# Side-chain substitutions at the interface of a HypA minibinder

The target is HypA, a bacterial metallochaperone that helps deliver nickel during hydrogenase maturation. The site comprises its N-terminal helix, an exposed strand near its C-terminus, and the loop leading into that strand.

Target sequence: MHEAKLVGDLVSEVEKVALANAAGHVERIRIEIGALSHVMPETLKGHFEILAQGSPAQDAHLDITKSDDHTAKDAFDVRLVSIVVGSAW

Starting sequence of the 92-residue binder: SKTITFPNGALNGQVDLESKNKQGKPILIVVKIDEDEKTVTIYIANLDEKDRITDYTEEDLTYEEAKEKVKTFPEDVRGQGEEFLEKNKHKL

In silico complex, binder last:
């Protein structure tokens, strides 16, 4: 599992969605990490700070939650839950 | 400001397939691509009556091994498994 690749895909998806909504910047990104996923929040955040430079998501607050519920059906998942974008475009 | 919600926003290069085993019990099959190791990881999890994972197996397979494994998936999800592997073949 490579968090750099995951974060690159995240930044690309967030940029695509921001452009589709005529947003100038992303304010917040919410991510949920399943309990059985091997992804660590700190590593993901570190990669984001590097890979988001120069993008609309550069200054976004990254809100990451790792579940401790190993029985949830989404326990293997890393999910982009939501973003908040600036409306002044 | 505007909030955009992603109800199907899984990010880790995987597909989650819900089905039943041969005894009619619910299962969850997860197929994951690991581009660096050039492997496919397949989880098969048993689900209880409340849709909760009770136990699971994990296999790390080559692309060809994963193709053979997908042939053993329940019929209702086999096509999805095959499609996912073909779509991601270039990463392996």
């Amino acid at each position: 599992m490579h968090e750099a690749k995951l974060v690159g895909d995240l930044v690309s998806e967030v940029e695509k969605v921001a452009l589709a909504n005529a947003a100038g910047h992303v304010e917040r990104i919410r991510i949920e990490i399943g309990a059985l996923s091997h992804v660590m929040p700190e590593t993901l955040k570190g990669h984001f700070e590097i890979l988001a430079q120069g993008s609309p998501a550069q200054d976004a607050h990254l809100d990451i939650t790792k579940s401790d519920d190993h029985t949830a059906k989404d326990a293997f998942d890393v999910r982009l839950v939501s973003i908040v974008v600036g409306s002044a475009w | 400001s505007k909030t955009i919600t992603f109800p199907n926003g899984a990010l880790n290069g995987q597909v989650d397939l819900e089905s039943k085993n041969k005894q009619g019990k619910p299962i969850l099959i997860v197929v994951k691509i690991d581009e660096d190791e050039k492997t496919v990881t397949i989880y098969i999890a048993n689900l209880d009556e409340k849709d909760r994972i009770t136990d699971y197996t994990e296999e790390d397979l080559t692309y060809e091994e994963a193709k053979e494994k997908v042939k053993t998936f329940p019929e209702d999800v086999r096509g999805q498994g095959e499609e996912f592997l073909e779509k991601n073949k270039h990463k392996l």

The binder's first strand pairs with the target strand, while its other strands and loops lie mainly against the target loop around K73 and F76. All structures and binding outcomes here are in silico predictions from a model, with no measurement behind them. Each step makes one or two substitutions in the best design so far and is compared with that design.

## The target loop around K73 and F76

Step 1 makes L47E in the binder's fourth strand, where the leucine packs against target K73. The likely effect is that predicted binding gets much weaker. The model finds no reliable pose for the variant. Binder E18 and D51 already pair with the charge on K73, so leucine probably serves to cover the lysine's hydrocarbon stem, which another carboxylate would do poorly.

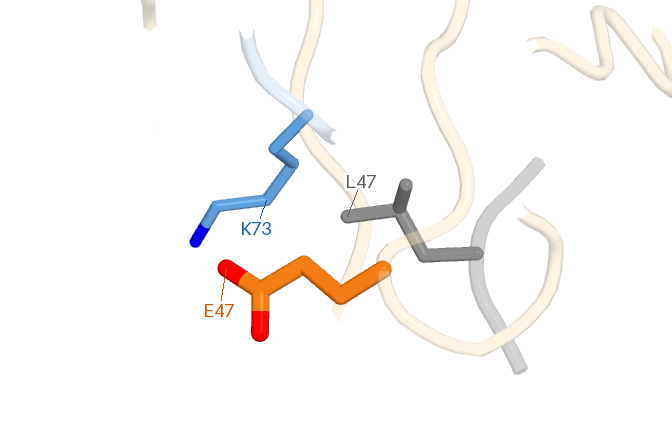
L47E overlaid on the earlier design's pose beside target K73, with the old side chain in gray, the new one in orange and target residues in blue. Only one of the repeated predictions is pictured each time, with dashes for its possible hydrogen bonds; the text goes by what most predictions agree on, which may be fewer bonds.

Step 2 makes L28E in the third strand, replacing another leucine that rests on target K73. The variant's modelled grip on the target loosens. E28 still touches K73 but forms no salt bridge, and binder D36 loses contact with target H2. The substitution appears to bring in a charge without finding it a partner.

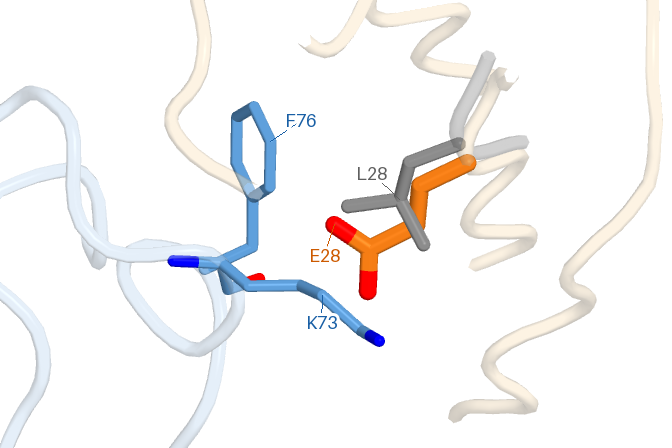
L28E with target K73 and F76.

Step 3 combines Q14M, at a second-strand glutamine that hydrogen bonds to target D77, with Y43D, at a fourth-strand tyrosine that packs against target F76. Computationally, this binder compares very unfavorably with the best design so far, and its placement is uncertain. Methionine cannot supply the hydrogen bond, and aspartate is a poor neighbor for a phenyl ring, so either could be responsible.

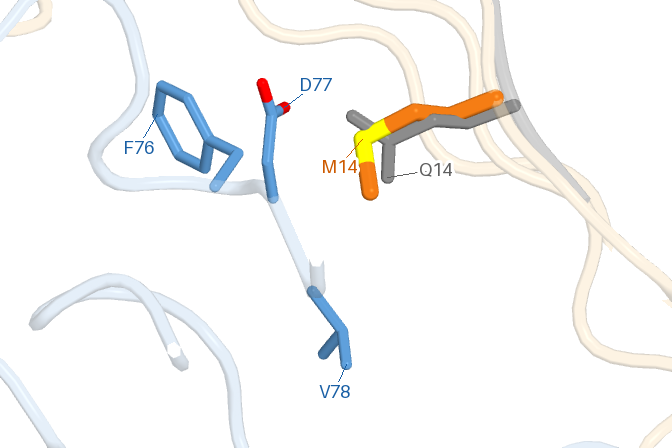
Q14M overlaid on the earlier design's pose, with target F76, D77 and V78.

## The paired strand and the flanking loops

Step 4 makes K2H in the first strand. The lysine hydrogen bonds to target N21, and its backbone pairs with target V85. The substitution renders the binder neither more nor less potent in the prediction. H2 keeps the backbone pairing and trades the N21 bond for packing on V85, which suggests some freedom in the side chain here. The starting design is retained.

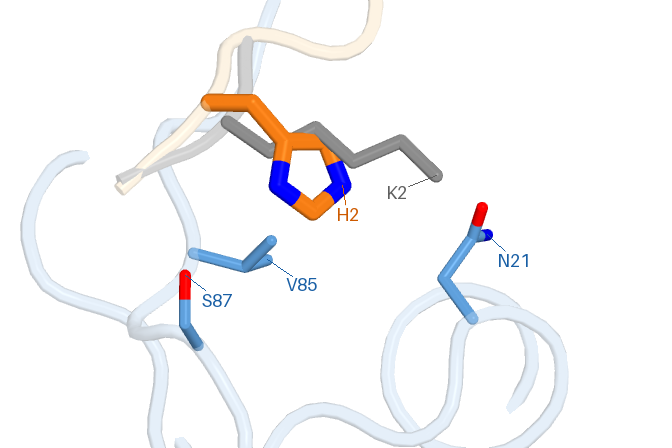
K2H with target N21, V85 and S87.

Step 5 makes R52Y in a binder loop. The arginine forms a salt bridge with target D69, and both hydrogen bonds to and packs against target T71. The model marks R52Y as probably a much worse binder, and settles on no dependable pose. A rigid, neutral ring presumably cannot replace a flexible cation beside this acidic stretch.

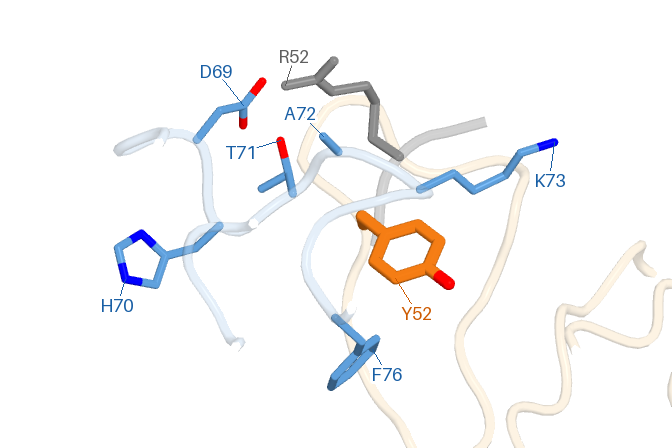
R52Y overlaid on the earlier design's pose, with target D69 through K73 and F76.

Step 6 pairs I4Y with L11W. Binder I4, in the first strand, lies against target V17, N21, I83 and V85. Binder L11, in the following loop, packs on target L6, L10 and V78 and makes a backbone bond to V78. Binding is expected to get weaker. Y4 keeps its neighbors and adds a hydrogen bond to N21, while W11 reaches target D9 and R79. However, the backbone bonds from binder position 11 to V78 and from binder G9 to target L80 disappear. The added bulk may pry open this end of the strand pairing.

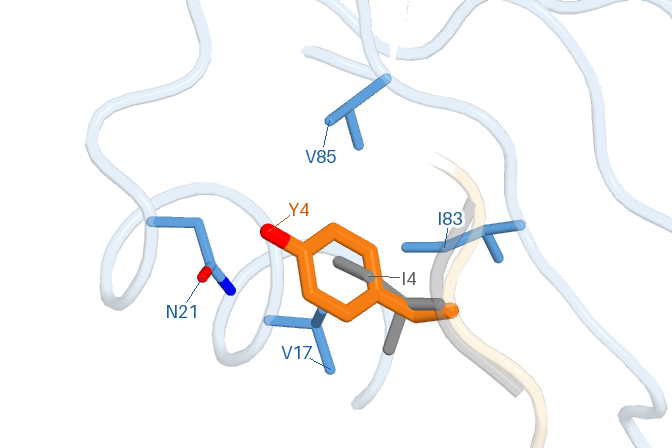
I4Y with target V17, N21, I83 and V85.

Step 7 makes R52E, reversing the charge of the arginine that contacts target D69 and T71. The predicted grip loosens sharply. E52 retains packing on T71 but loses the salt bridge and hydrogen bond, and binder D36 rearranges against target M1 and H2. Together with R52Y, this suggests a preference for a long, positive hydrogen-bond donor.

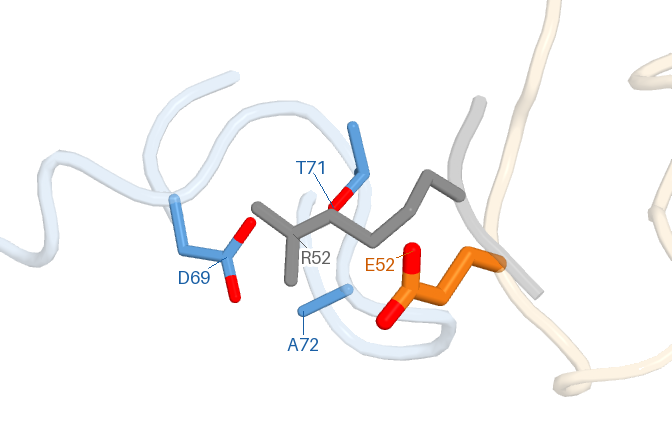
R52E with target D69, T71 and A72.

Step 8 combines E35K, at a loop glutamate that forms a salt bridge with target K5, and Y56M, at a fifth-strand tyrosine that packs on target L36 and F76. In the calculation, the variant binds far less favorably than the best design so far. K35 puts a positive charge near K5, M56 keeps the tyrosine's neighbors, and binder D36 loses its hydrogen bond to target H2. Repulsion is a plausible cause, although the loss of the aromatic ring may also contribute.

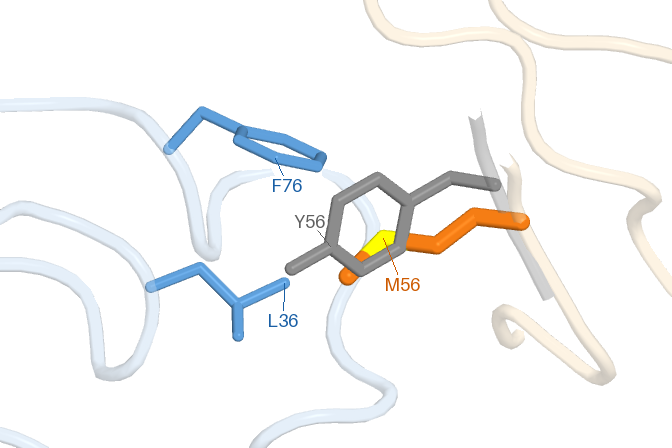
Y56M with target L36 and F76.

## The sheet face and the target's N-terminal region

Step 9 makes K32Q in the third strand, where the lysine hydrogen bonds to the backbone of target F76. The substitution renders the binder more potent in the model, and is carried forward. Q32 keeps that bond. Binder N12 gains a hydrogen bond to the backbone of target V78, and binder E58 engages target H38. Meanwhile, binder E18 stops packing on K73, binder V30 leaves F76, and binder D36 loses its bond to H2. A neutral amide may be easier to enclose than a charged amine, but the local contacts alone do not explain the gain.

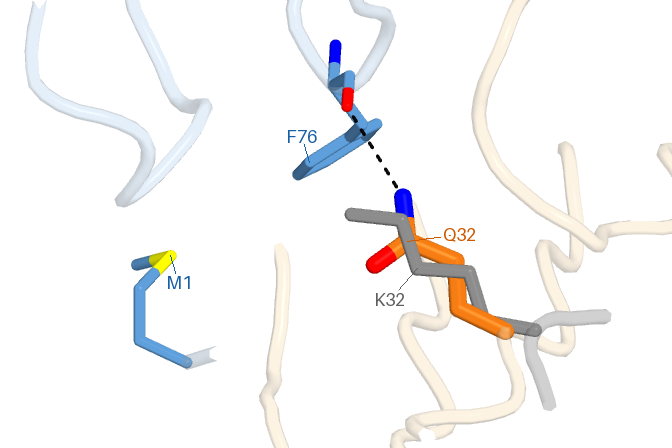
K32Q with target M1 and F76.

Step 10 repeats L47E, now alongside Q32, again replacing the leucine against target K73. The prediction is once more a much worse binder, with no well-defined pose. Agreement across both backgrounds supports the inference that this position needs a nonpolar side chain.

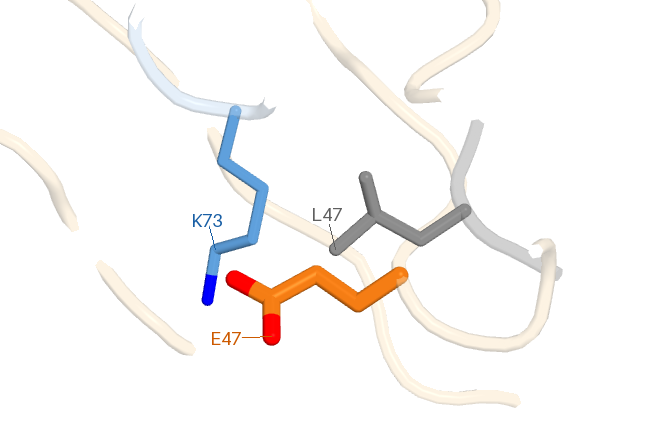
L47E overlaid on the earlier design's pose, with target K73.

Step 11 makes E35D, shortening the acid that packs and forms a salt bridge with target K5. Predicted binding gets neither stronger nor weaker, and E35 is retained. D35 touches K5 without the salt bridge, while binder L11 stops packing on target R79 and binder E58 on target H38. The salt bridge therefore seems dispensable, at least while the position stays acidic.

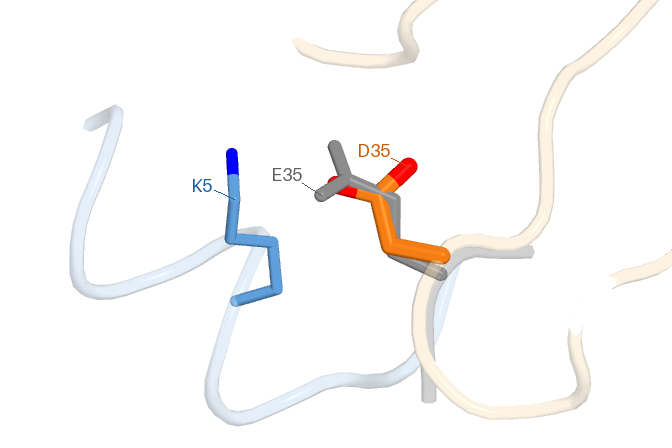
E35D with target K5.

Step 12 pairs I33M, at a third-strand residue with no consistent target contact, with R52W, at the arginine beside target D69 and T71. The modelled grip loosens greatly, and the binder cannot be placed with confidence. This agrees with the other replacements of R52, although I33M could also disturb the binder's own fold.

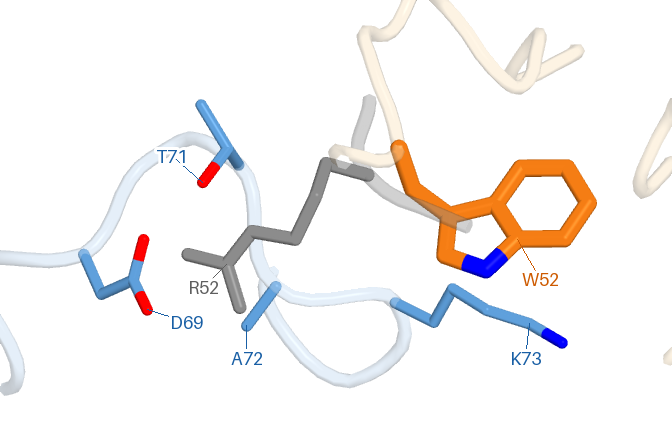
R52W overlaid on the earlier design's pose, with target D69, T71, A72 and K73.

## The strand edge and its neighboring contacts

Step 13 combines F6V with L11M. Binder F6, in the first strand, spans target V17 and L80 through I83, while binder L11 now packs on target L6, L10, V78, R79 and L80. Computationally, the variant binds much less favorably than the best design so far. Both positions keep their backbone bonds, but V6 loses V17, S82 and I83, and M11 loses R79 and L80. Binder S1 gains a hydrogen bond to target E27. Strand pairing is apparently insufficient unless side chains also fill the adjacent hydrophobic surface.

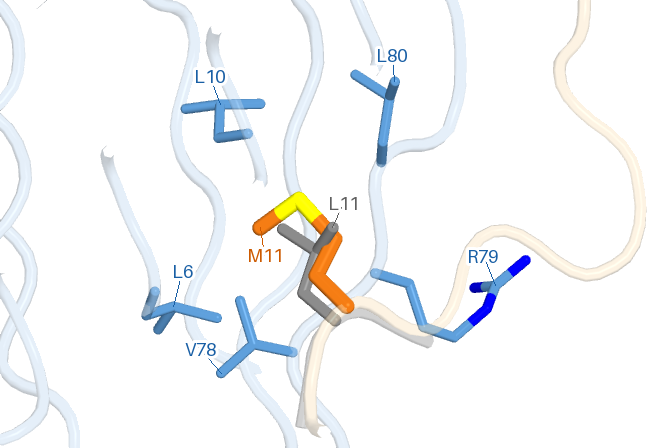
L11M with target L6, L10, V78, R79 and L80.

Step 14 combines K2Q, at the lysine bonded to target N21, with N12A. Binder N12, a loop residue, hydrogen bonds to the backbone of target F76 and V78 and packs on D77 and V78. The pair renders the binder less potent by prediction. Q2 keeps only its backbone pairing with V85, and A12 touches only target D9. Because K2H gives up the N21 bond at no evident cost, N12A is the likelier cause, though it is not tested alone.

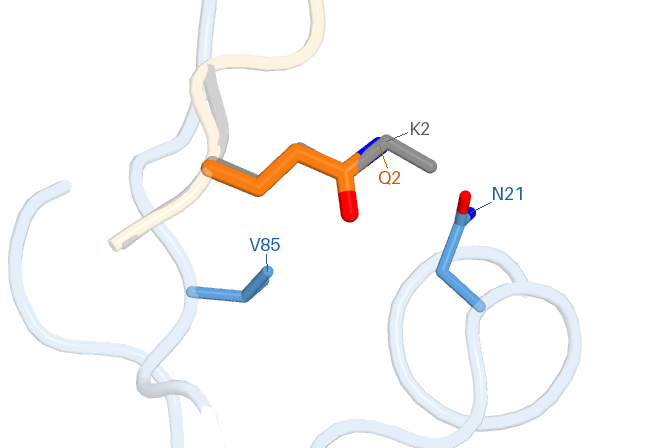
K2Q with target N21 and V85.

Step 15 makes D16R and N21D in the second strand. Binder D16 sits near the like-charged target D77, and binder N21 has no lasting target contact. The model marks the variant as probably a better binder, and both substitutions are carried forward. R16 forms a salt bridge with D77, packs on target D74 and hydrogen bonds to the backbone of target K73. D21 stays clear of the target, and binder L11 gives up packing on V78 and R79. Turning repulsion into attraction is the natural explanation, but a contribution from N21D cannot be excluded.

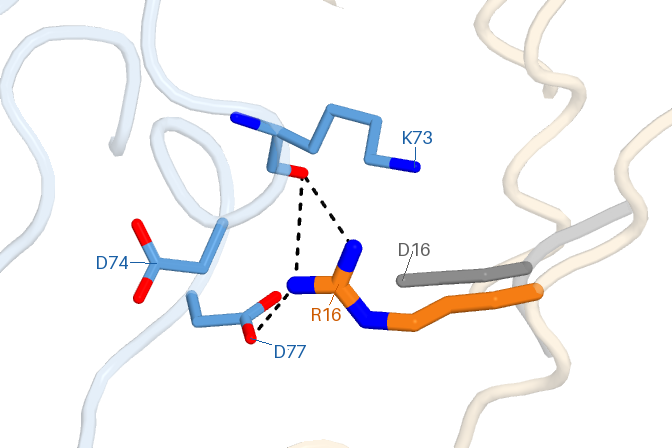
D16R with target K73, D74 and D77.

Step 16 makes N12L, replacing the asparagine that now packs on target D77 and bonds to the backbone of target V78. The likely effect on computed binding is a large weakening. L12 packs on V78 and pairs with it through its own backbone. The surrounding loop rearranges: binder A10 takes over the backbone bond to target L80 from G9, binder L11 leaves target L6, and binder F6 leaves target I83. The asparagine amide may hold this loop in register, a role unavailable to leucine or alanine.

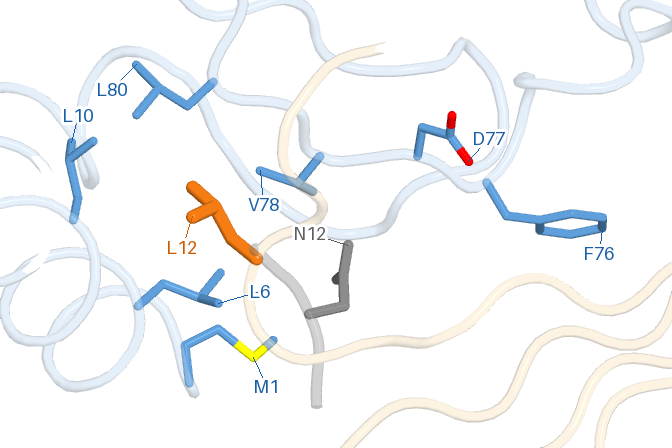
N12L with target M1, L6, L10, F76, D77, V78 and L80.

Step 17 makes D36T in a binder loop, where the aspartate packs against target H2 and, in this design, again hydrogen bonds to it. The predicted grip loosens. T36 packs on target M1 and H2 without the hydrogen bond. A carboxylate may suit the histidine and nearby amino terminus better, although step 9 shows that losing this bond need not be costly.

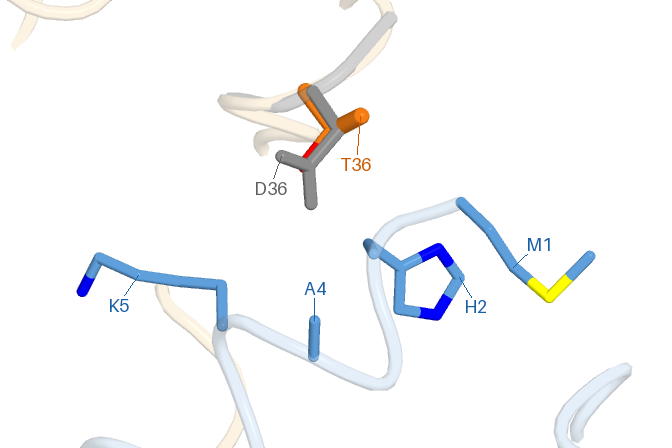
D36T with target M1, H2, A4 and K5.

Step 18 combines N12G, at the asparagine beside target D77 and V78, with Y43Q, at the tyrosine on target F76. In the model, this variant compares very unfavorably with the best design so far. G12 only grazes target L6 and D9, while Q43 still touches F76. Binder Q32 loses its bond to F76, and binder R16 and L28 stop packing on target D74 and K73, respectively. Loss of either the amide or the aromatic ring could unsettle the hold on this loop.

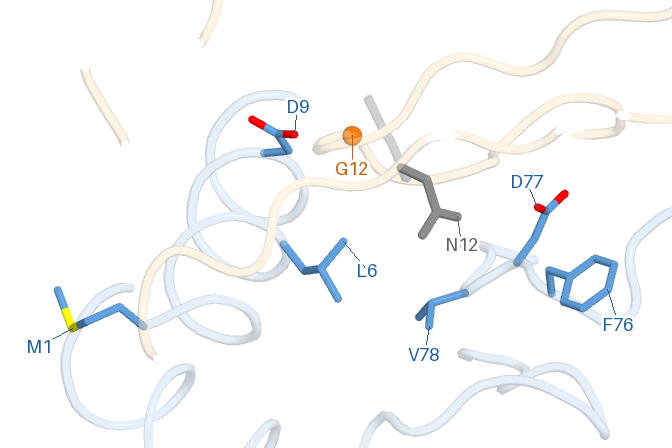
N12G with target M1, L6, D9, F76, D77 and V78.

Step 19 pairs I4R, at the isoleucine against target V17, N21, I83 and V85, with E35D, at the glutamate paired with target K5. These substitutions are predicted to render the binder much less potent. R4 keeps its backbone bond to I83 but packs only on V17, and D35 loses the salt bridge. Binder L11 also leaves target L6, and binder K91 approaches the like-charged K5. Since E35D alone is neutral in an earlier background, the charged arginine on a hydrophobic patch is the likelier cause.

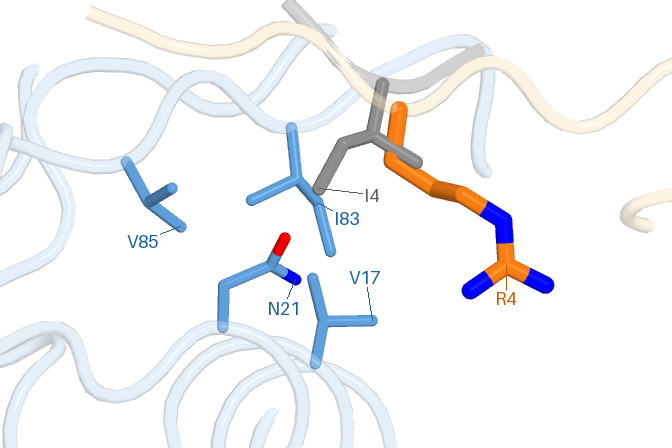
I4R with target V17, N21, I83 and V85.

## The complete interface

The best design overall comes from step 15 and carries D16R, N21D and K32Q. It is predicted to bind far better than the starting design, with a confidently modelled interface.

Final sequence: SKTITFPNGALNGQVRLESKDKQGKPILIVVQIDEDEKTVTIYIANLDEKDRITDYTEEDLTYEEAKEKVKTFPEDVRGQGEEFLEKNKHKL

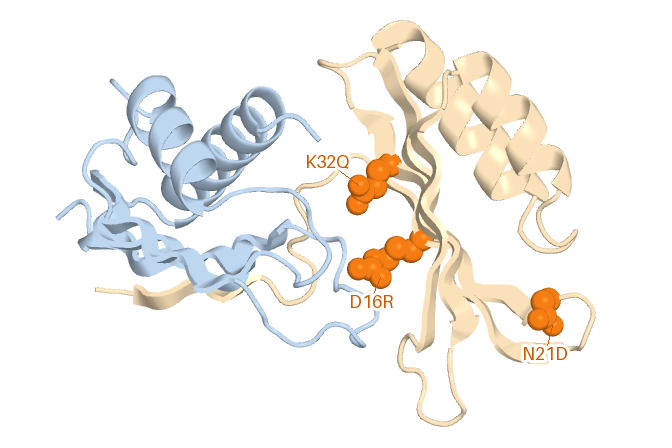
The whole final complex, with the target in pale blue, the binder in pale orange and side chains that differ from the start as orange spheres.

The predictions favor a binder that pairs its backbone with target V78 through V85 and covers the adjoining surface with well-fitted hydrophobic side chains at I4, F6 and L11. Paired substitutions that enlarge, shrink or charge these residues all fare worse. Binder N12 appears to need its amide to secure the adjacent loop, whereas position 2 accepts histidine as well as lysine.

Along the target loop, the predictions favor binder L28 and L47 against the stem of K73, with E18 and D51 meeting its charge. Target F76 is best left with binder Y43 and Y56 against its ring, though neither is tested alone, and with neutral Q32 at its backbone. Near target D77, hydrogen-bond donors at binder Q14 and R16 are favored. Binder R52 is preferred to every replacement tried, even though its only consistent contact in the final model is packing on T71. At the target's N-terminus, the favored binder residues are an acid of either length at position 35 and aspartate at 36.

The changes to avoid, by these predictions, are charges in place of hydrophobic packing, like charges facing target K5 or D77, and loss of the binder's N12 or R52.